The starting design is an 89-residue minibinder that lies against helices and neighbouring strands of its target, a bacterial nucleotidyltransferase domain-containing protein. All structures and binding outcomes here are computed predictions, not laboratory measurements.

Target sequence: MARKTVLKYSNDPLVRKFREVYLPRIVAAFDPEEVWLFGSRVRGDAMVESDLDAIVVSEAFAGVAWPERMVCVARAADLKNAIEILCYTPEEFRGKREELGIVQAAVEEGRRVHSKRRKNT

Starting binder: MRDYSPLIETFSDPDGRIILFQLFKNFLRLLNIDGSKSRRSFKDILSDPSARREMEELLKEMEQSPLEEDERQMVEFMLQVLRAFRRRQ

Computed backbone of the complex, before any changes:
């Protein structure tokens, strides 16, 4: 019996649900500069039970304590799935990209699924 | 020091508990703690006085370390969660 535990990003139902259901709610609530997906579900080595990993970058988090940010996002999006969300202001995100750590890794291997400043003119 | 009691009170129902457990996973990830070696869920930690003491001691040691602001806030938050759970006893 082969346990199929690896999901491709393009066919991952949790990724699809995030892009179609949760992301629009997050955009409406926080007007983020950027949203990224990363981790095993983006790399293509996820198990069915793996969390989805996301970064939300928004000025709306300014002055909001770190633990409160995730709560606010989870409530605004009405999250029903295991999604680990890291919430940064644009200034914090810019700094974290320059340091070894989870943000730098996420930018290197992740996918940006939303950008407010990206213009296709 | 920020008082997280109002936020912690929002976790009293089952849906709030799910969010709290996701915050714990976020905490482990943020502090680069290998959760795959610790198979104890946060629910299991809260249920075991010995595990609670160990976690509190770890968090106190982390408070003495150089921490980024997000890390410091999560450590402070987790300490307050553990203390709030003890008070409910």
């Amino acid at each position: 019996m082969a346990r199929k535990t690896v999901l491709k990003y393009s066919n991952d139902p949790l990724v699809r649900k995030f892009r179609e259901v949760y992301l629009p709610r997050i955009v409406a609530a926080f007007d983020p500069e950027e949203v990224w997906l990363f981790g095993s579900r983006v790399r293509g080595d996820a198990m069915v039970e793996s969390d989805l990993d996301a970064i939300v970058v928004s000025e709306a988090f300014a002055g909001v304590a770190w633990p409160e940010r995730m709560v606010c996002v989870a409530r605004a999006a009405d999250l029903k799935n295991a999604i680990e969300i890291l919430c940064y202001t644009p200034e914090e995100f810019r700094g974290k990209r320059e340091e070894l750590g989870i943000v730098q890794a996420a930018v290197e291997e992740g996918r940006r699924v939303h950008s407010k400043r990206r213009k296709n003119t | 020091m920020r008082d997280y009691s109002p936020l912690i009170e929002t976790f009293s129902d089952p849906d709030g508990r799910i969010i709290l457990f996701q915050l714990f996973k976020n905490f482990l990830r943020l502090l680069n703690i290998d959760g795959s070696k610790s198979r104890r869920s946060f629910k299991d930690i809260l249920s075991d006085p010995s595990a609670r003491r160990e976690m509190e001691e770890l968090l106190k040691e982390m408070e003495q370390s150089p921490l980024e602001e997000d890390e410091r806030q999560m450590v402070e938050f987790m300490l307050q969660v553990l203390r709030a759970f003890r008070r409910r006893q």

The binder's first, second and fifth helices cover a largely nonpolar target patch formed by Trp66, Pro67, Met70 and Val71. Beside it, binder Lys25 pairs with target Asp51, and binder Arg29 with target Asp53 and Glu84. Each candidate alters the parent sequence, meaning the best design so far.

## Candidate 1: R29P and Q73N

Together, R29P and Q73N give a far poorer predicted binder. In the parent sequence, Arg29 on helix 2 forms salt bridges with target Asp53 and Glu84, while Gln73 on helix 5 hydrogen-bonds to the backbone of target Trp66. The candidate has no reliable pose. Proline removes the charge and may distort the helix, and asparagine has a shorter reach, so either replacement could be responsible.

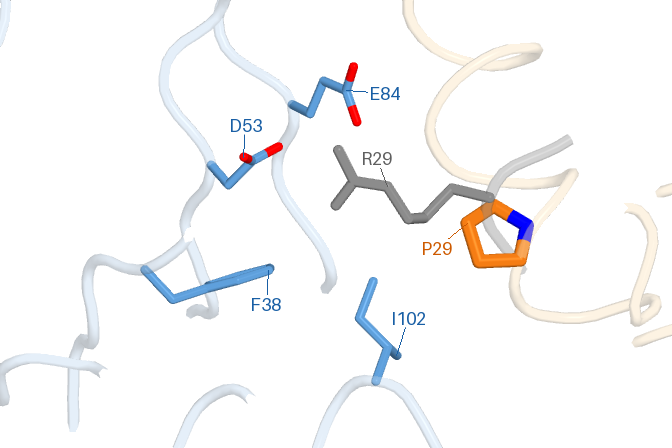
R29P near target Asp53, Glu84 and Ile102, with the old side chain gray, the new one orange and target residues blue. These views use one predicted model apiece and draw its polar contacts as dashes; the text goes by what most predictions agree on, which may be fewer bonds.

## Candidate 2: R29Y, D70R and F77Y

With R29Y, D70R and F77Y, the modelled interaction gets much weaker. Tyrosine cannot reproduce the salt bridges of binder Arg29. On helix 5, Arg70 reverses a charge beside target Trp66, and Tyr77 adds a hydroxyl to a ring that rested on target Pro67. The binder cannot be placed with confidence, and the separate effects remain unknown.

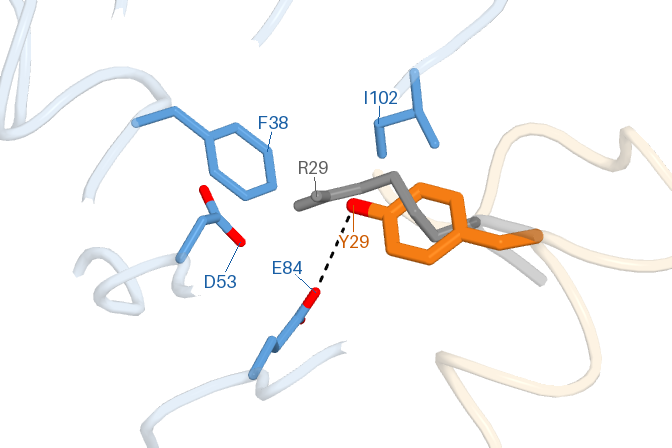
R29Y with target Phe38, Asp53, Glu84 and Ile102.

## Candidate 3: F11W

F11W is predicted to impair binding. Phe11, in a binder loop, rests on target Val71, whereas tryptophan finds no lasting contact. Binder Gln73 also stops packing against target Trp66. The larger ring probably fits this spot poorly.

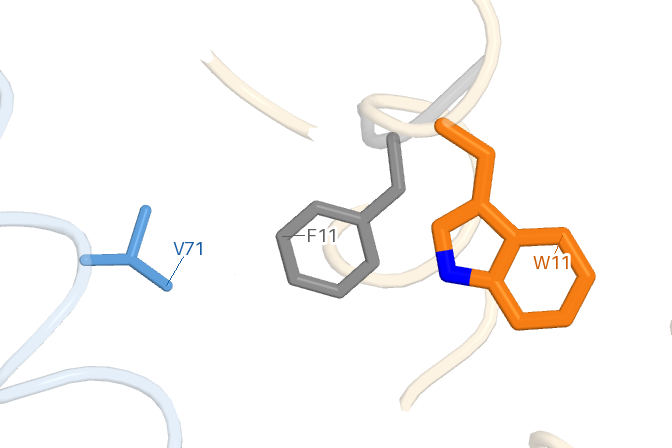
F11W beside target Val71.

## Candidate 4: L7R

L7R is predicted to destabilize the complex severely. Leu7 on helix 1 lies against target Pro67, Glu68 and Val71, and with arginine no dependable pose emerges. Despite the nearby glutamate, the site seems to need a compact nonpolar side chain.

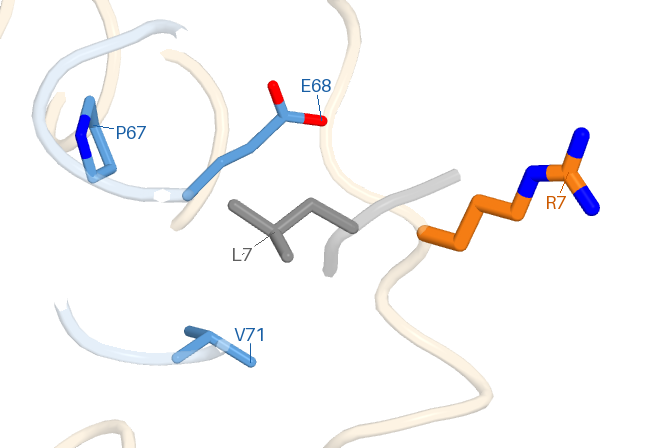
L7R laid onto the parent's pose, with target Pro67, Glu68 and Val71.

## Candidate 5: L23D and R29T

The modelled interface deteriorates with L23D and R29T, both on helix 2. Leu23 covered target Met70. In a shifted pose, Asp23 makes a backbone hydrogen bond with target Glu84 but sits near the like charge of target Asp51. Thr29 only grazes target Ile102, and the salt bridges from binder positions 25 and 29 vanish. New contacts from binder Asn26 apparently do not compensate.

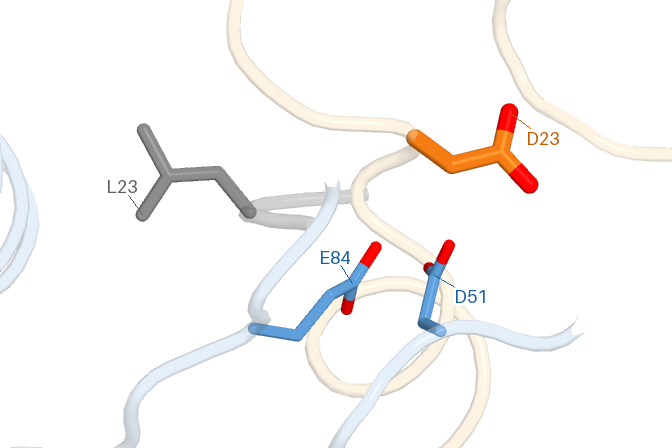
L23D with target Asp51 and Glu84, the old binder laid onto the new pose.

## Candidate 6: E68D, D70F and Q73I

Combining E68D, D70F and Q73I yields a poorer predicted binder. Binder loop residue 68 no longer sits near the like charge of target Glu99, and Phe70 touches target Trp66 and Lys96, both of which look helpful. However, Ile73 packs against target Pro67 and cannot make glutamine's hydrogen bond to the target Trp66 backbone. That loss may outweigh the gains, though contacts elsewhere also rearrange.

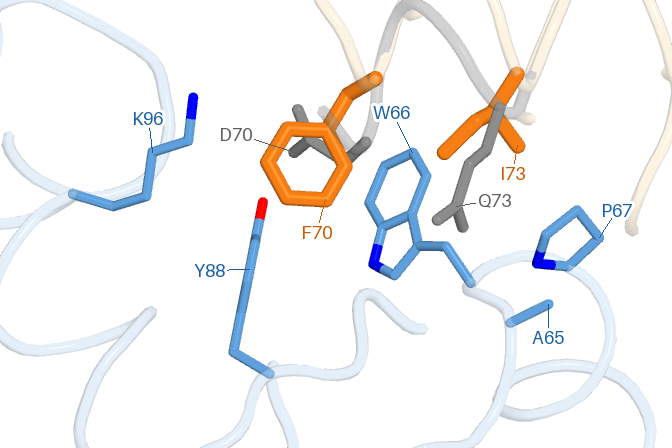
D70F and Q73I with target Ala65, Trp66, Pro67 and Lys96.

## Candidate 7: N26Q

With N26Q, the modelled interaction gets stronger. Asn26 on helix 2 only brushes target Trp66, Ile85 and Leu86. Glutamine hydrogen-bonds to target Trp66 and the Ile85 backbone, and packs against Trp66, Glu84 and Leu86. One extra methylene seems to bring the same amide within reach of its partners. This candidate becomes the parent sequence.

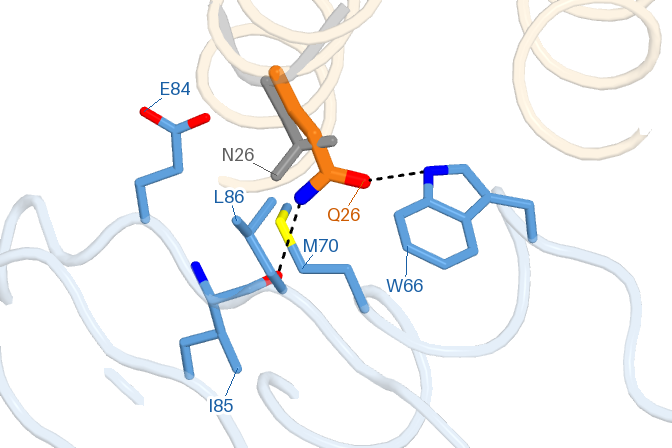
N26Q among target Trp66, Glu84, Ile85 and Leu86.

## Candidate 8: F11L and D70E

F11L and D70E together are predicted to stabilize the complex. Leu11 keeps the contact with target Val71, and Glu70, like the parent's aspartate, lies against target Trp66 and pairs with target Lys96. Binder Gln26 gains a backbone hydrogen bond with target Glu84. Such similar contacts do little to explain the gain. Both replacements are carried forward.

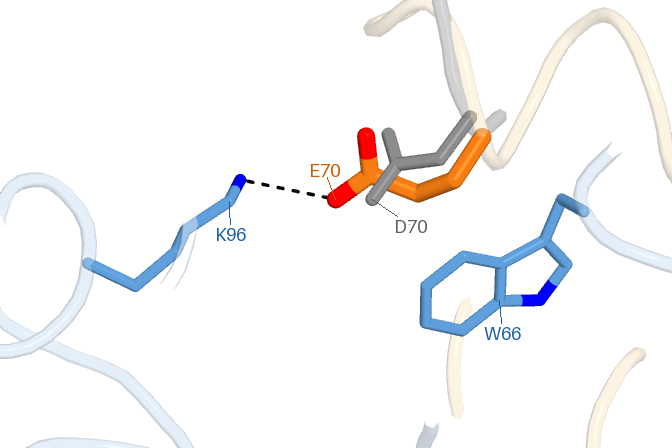
D70E with target Trp66 and Lys96.

## Candidate 9: L23P

The modelled interface deteriorates sharply with L23P. Leu23 packs against target Pro67 and Met70, whereas proline touches Val71 instead. Binder Asp13 and Asp15 lose their salt bridges to target Arg75 and Lys80, although other contacts appear. Proline lacks the backbone hydrogen that a helix uses, so it probably disturbs helix 2 as well as removing leucine's packing.

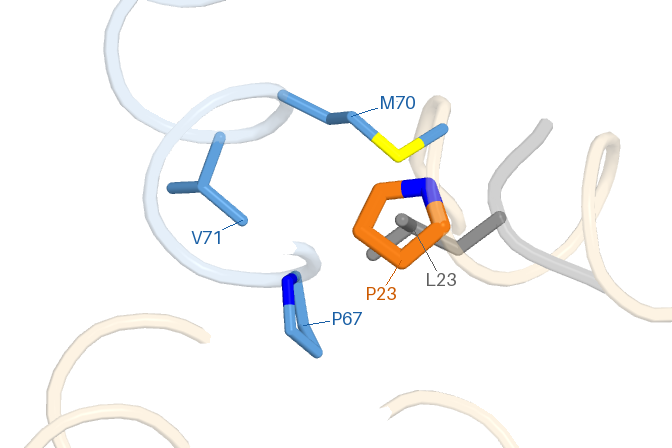
L23P with target Pro67, Met70 and Val71.

## Candidate 10: L11W, Q26L and F77N

L11W, Q26L and F77N make a much poorer predicted binder. No trustworthy pose is found, and each replacement is suspect. Tryptophan at position 11 was already unfavourable alone, Leu26 cannot form glutamine's side-chain hydrogen bonds, and Asn77 removes the ring that covered target Pro67.

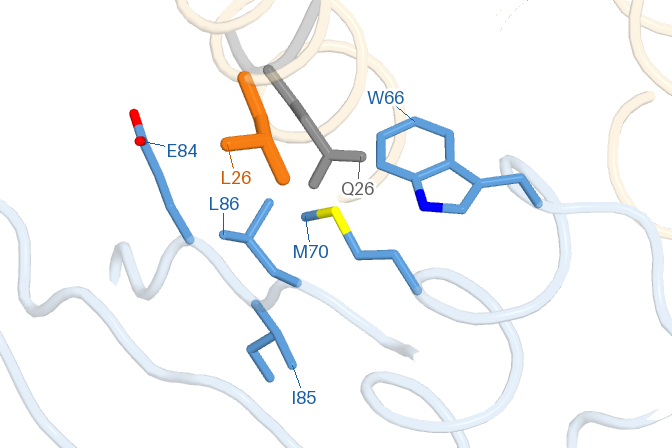
Q26L with target Trp66, Met70, Ile85 and Leu86.

## Candidate 11: D13Y, Q26Y and Q73Y

Introducing D13Y, Q26Y and Q73Y is predicted to impair binding greatly. In the parent sequence, loop residue Asp13 pairs with target Arg75, and both glutamines hydrogen-bond to target Trp66. Bulky, neutral tyrosines plausibly disrupt these polar contacts, but the candidate's placement is too uncertain to show how.

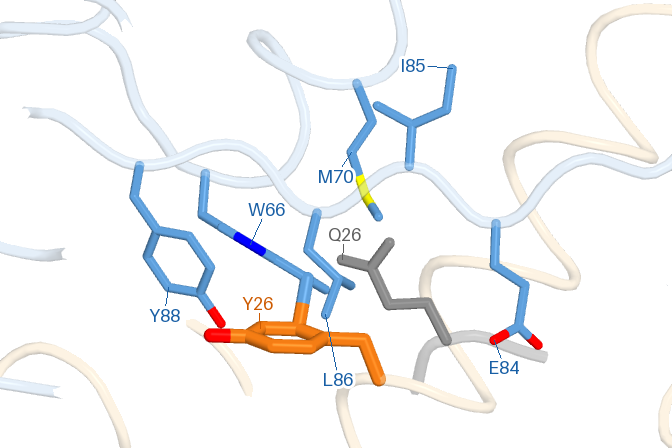
Q26Y with target Trp66, Ile85, Leu86 and Tyr88.

## Candidate 12: I18E, Q22M and M55F

The modelled interface improves with I18E, Q22M and M55F. On helix 2, Glu18 hydrogen-bonds to target Asn81, where isoleucine had no steady partner. Met22 gives up glutamine's hydrogen bonds to target Asp51 and the Ile83 backbone, but lies along target Met70, Leu79, Lys80 and Asn81. Binder Phe21 and Lys25 also gain contacts with Asn81, while position 55 on helix 4 stays off the interface. A closer fit to this target loop may explain the gain, though no replacement is tested alone. All three enter the parent sequence.

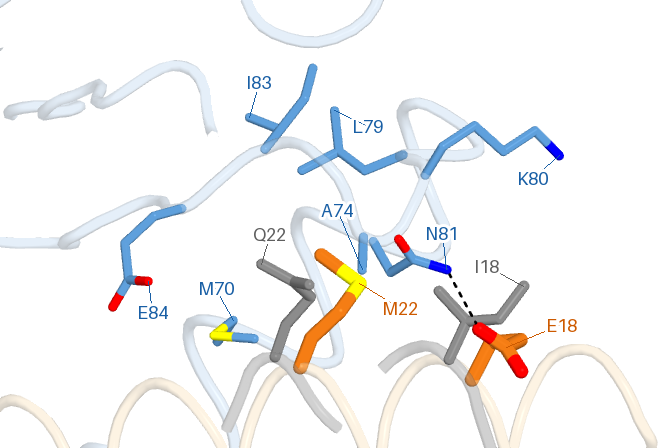
Q22M and I18E with target Met70, Leu79, Lys80 and Asn81.

## Candidate 13: E18P

E18P weakens the modelled interaction. The hydrogen bond to target Asn81 disappears, and binder Asp13, Phe21 and Met22 lose contacts with target Arg75, Asn81 and Leu79, respectively. These wider losses suggest that proline also unsettles the early part of helix 2.

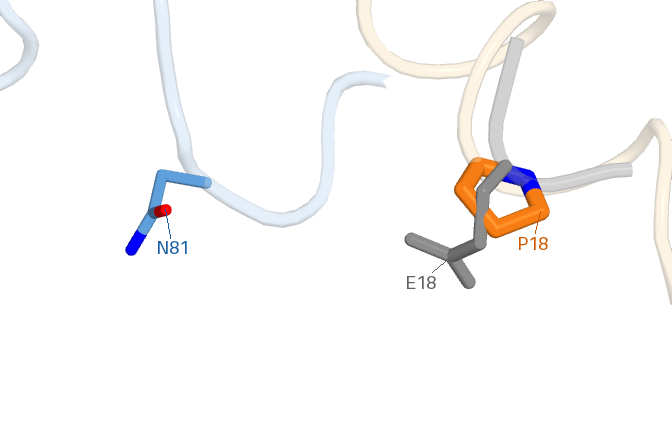
E18P beside target Asn81.

## Candidate 14: Q26K and M74Q

The pair Q26K and M74Q is predicted to destabilize the complex. Lys26 keeps a hydrogen bond to the target Ile85 backbone but loses the one to Trp66, along with glutamine's packing. On helix 5, Met74 covered target Trp66 and Pro67, whereas Gln74 scarcely reaches Pro67. Both replacements probably leave the nonpolar patch less well covered.

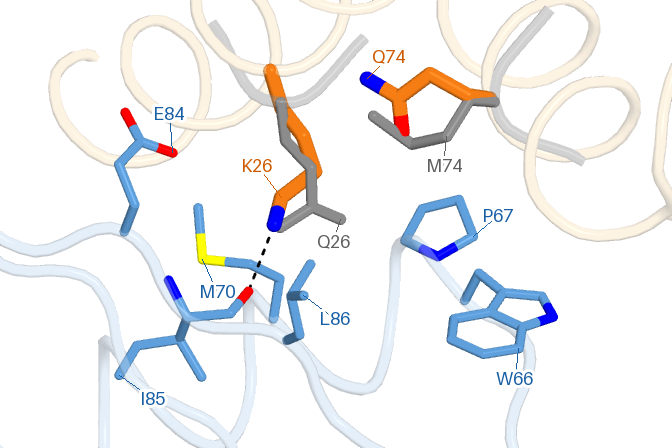
Q26K and M74Q with target Trp66, Pro67, Met70 and Ile85.

## Candidate 15: G16A and Q26R

G16A with Q26R gives a poorer predicted binder. Position 16 on helix 2 only skims target Arg75, before and after. Arg26 still packs against target Met70 and Leu86 but makes neither of glutamine's hydrogen bonds, and several contacts with target Lys80 and Asn81 fade. Arginine is the likelier cause, although the pair does not isolate it.

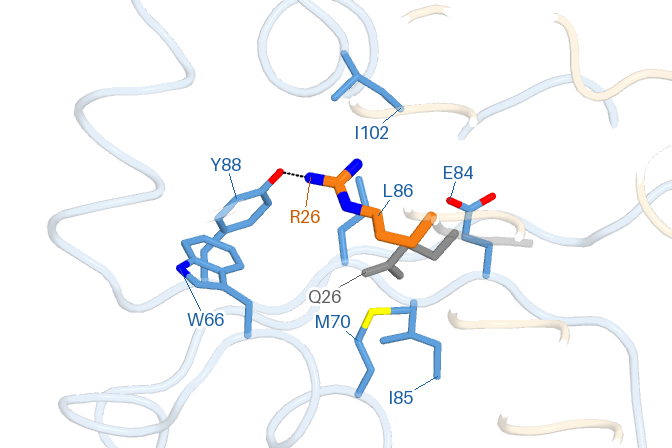
Q26R with target Trp66, Met70, Ile85 and Leu86.

## Candidate 16: R2H

R2H leaves predicted binding essentially unchanged. In the binder's N-terminal loop, histidine rests on target Ala65 just as arginine does, which suggests some tolerance here. Binder Gln26 loses its contact with target Met70 at no evident cost. The parent sequence keeps Arg2.

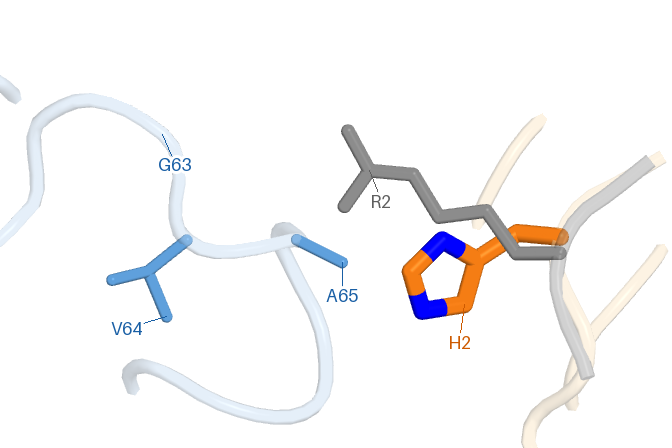
R2H with target Gly63, Val64 and Ala65.

## The resulting design

The best design is candidate 12, a far better predicted binder than the start, with a confidently modelled interface. It carries F11L, I18E, Q22M, N26Q, M55F and D70E.

Final binder: MRDYSPLIETLSDPDGREILFMLFKQFLRLLNIDGSKSRRSFKDILSDPSARREFEELLKEMEQSPLEEEERQMVEFMLQVLRAFRRRQ

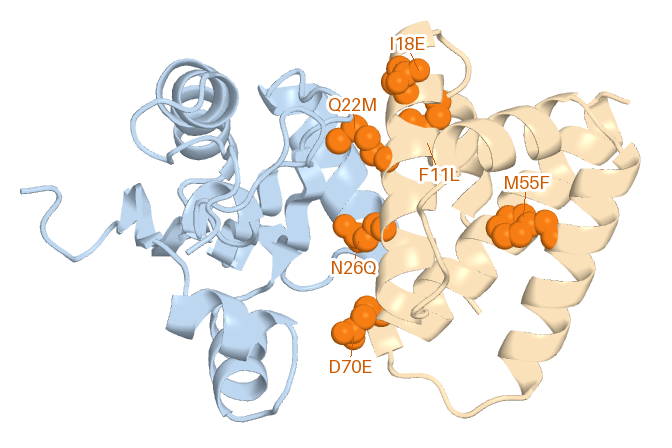
The final complex, with the target pale blue, the binder pale orange and side chains that differ from the start as orange spheres.

The predictions favour nonpolar cover over target Trp66, Pro67, Met70 and Val71, supplied by binder Tyr4, Leu7, Leu11, Ile19, Met22, Leu23, Leu30, Met74 and Phe77. Alongside it, they favour glutamine at binder position 26, whose amide links target Trp66 to the Ile85 backbone. This is the only gain traced to a single replacement.

Around that core, the favoured design matches charges: binder Lys25 and Arg29 face target Asp51, Asp53 and Glu84, while binder Asp13 and Glu70 face target Arg75 and Lys96. Binder Glu18 and Gln73 add hydrogen bonds to target Asn81 and the Trp66 backbone. Support for most of these comes from modelled contacts and combined replacements, so their individual worth is less certain.

The predictions disfavour proline in helix 2, arginine at binder position 7 and tryptophan at position 11. Every candidate that gives up binder Leu23, Gln26, Arg29, Gln73, Met74 or Phe77 also fares worse, usually alongside other changes, so the models favour keeping those side chains.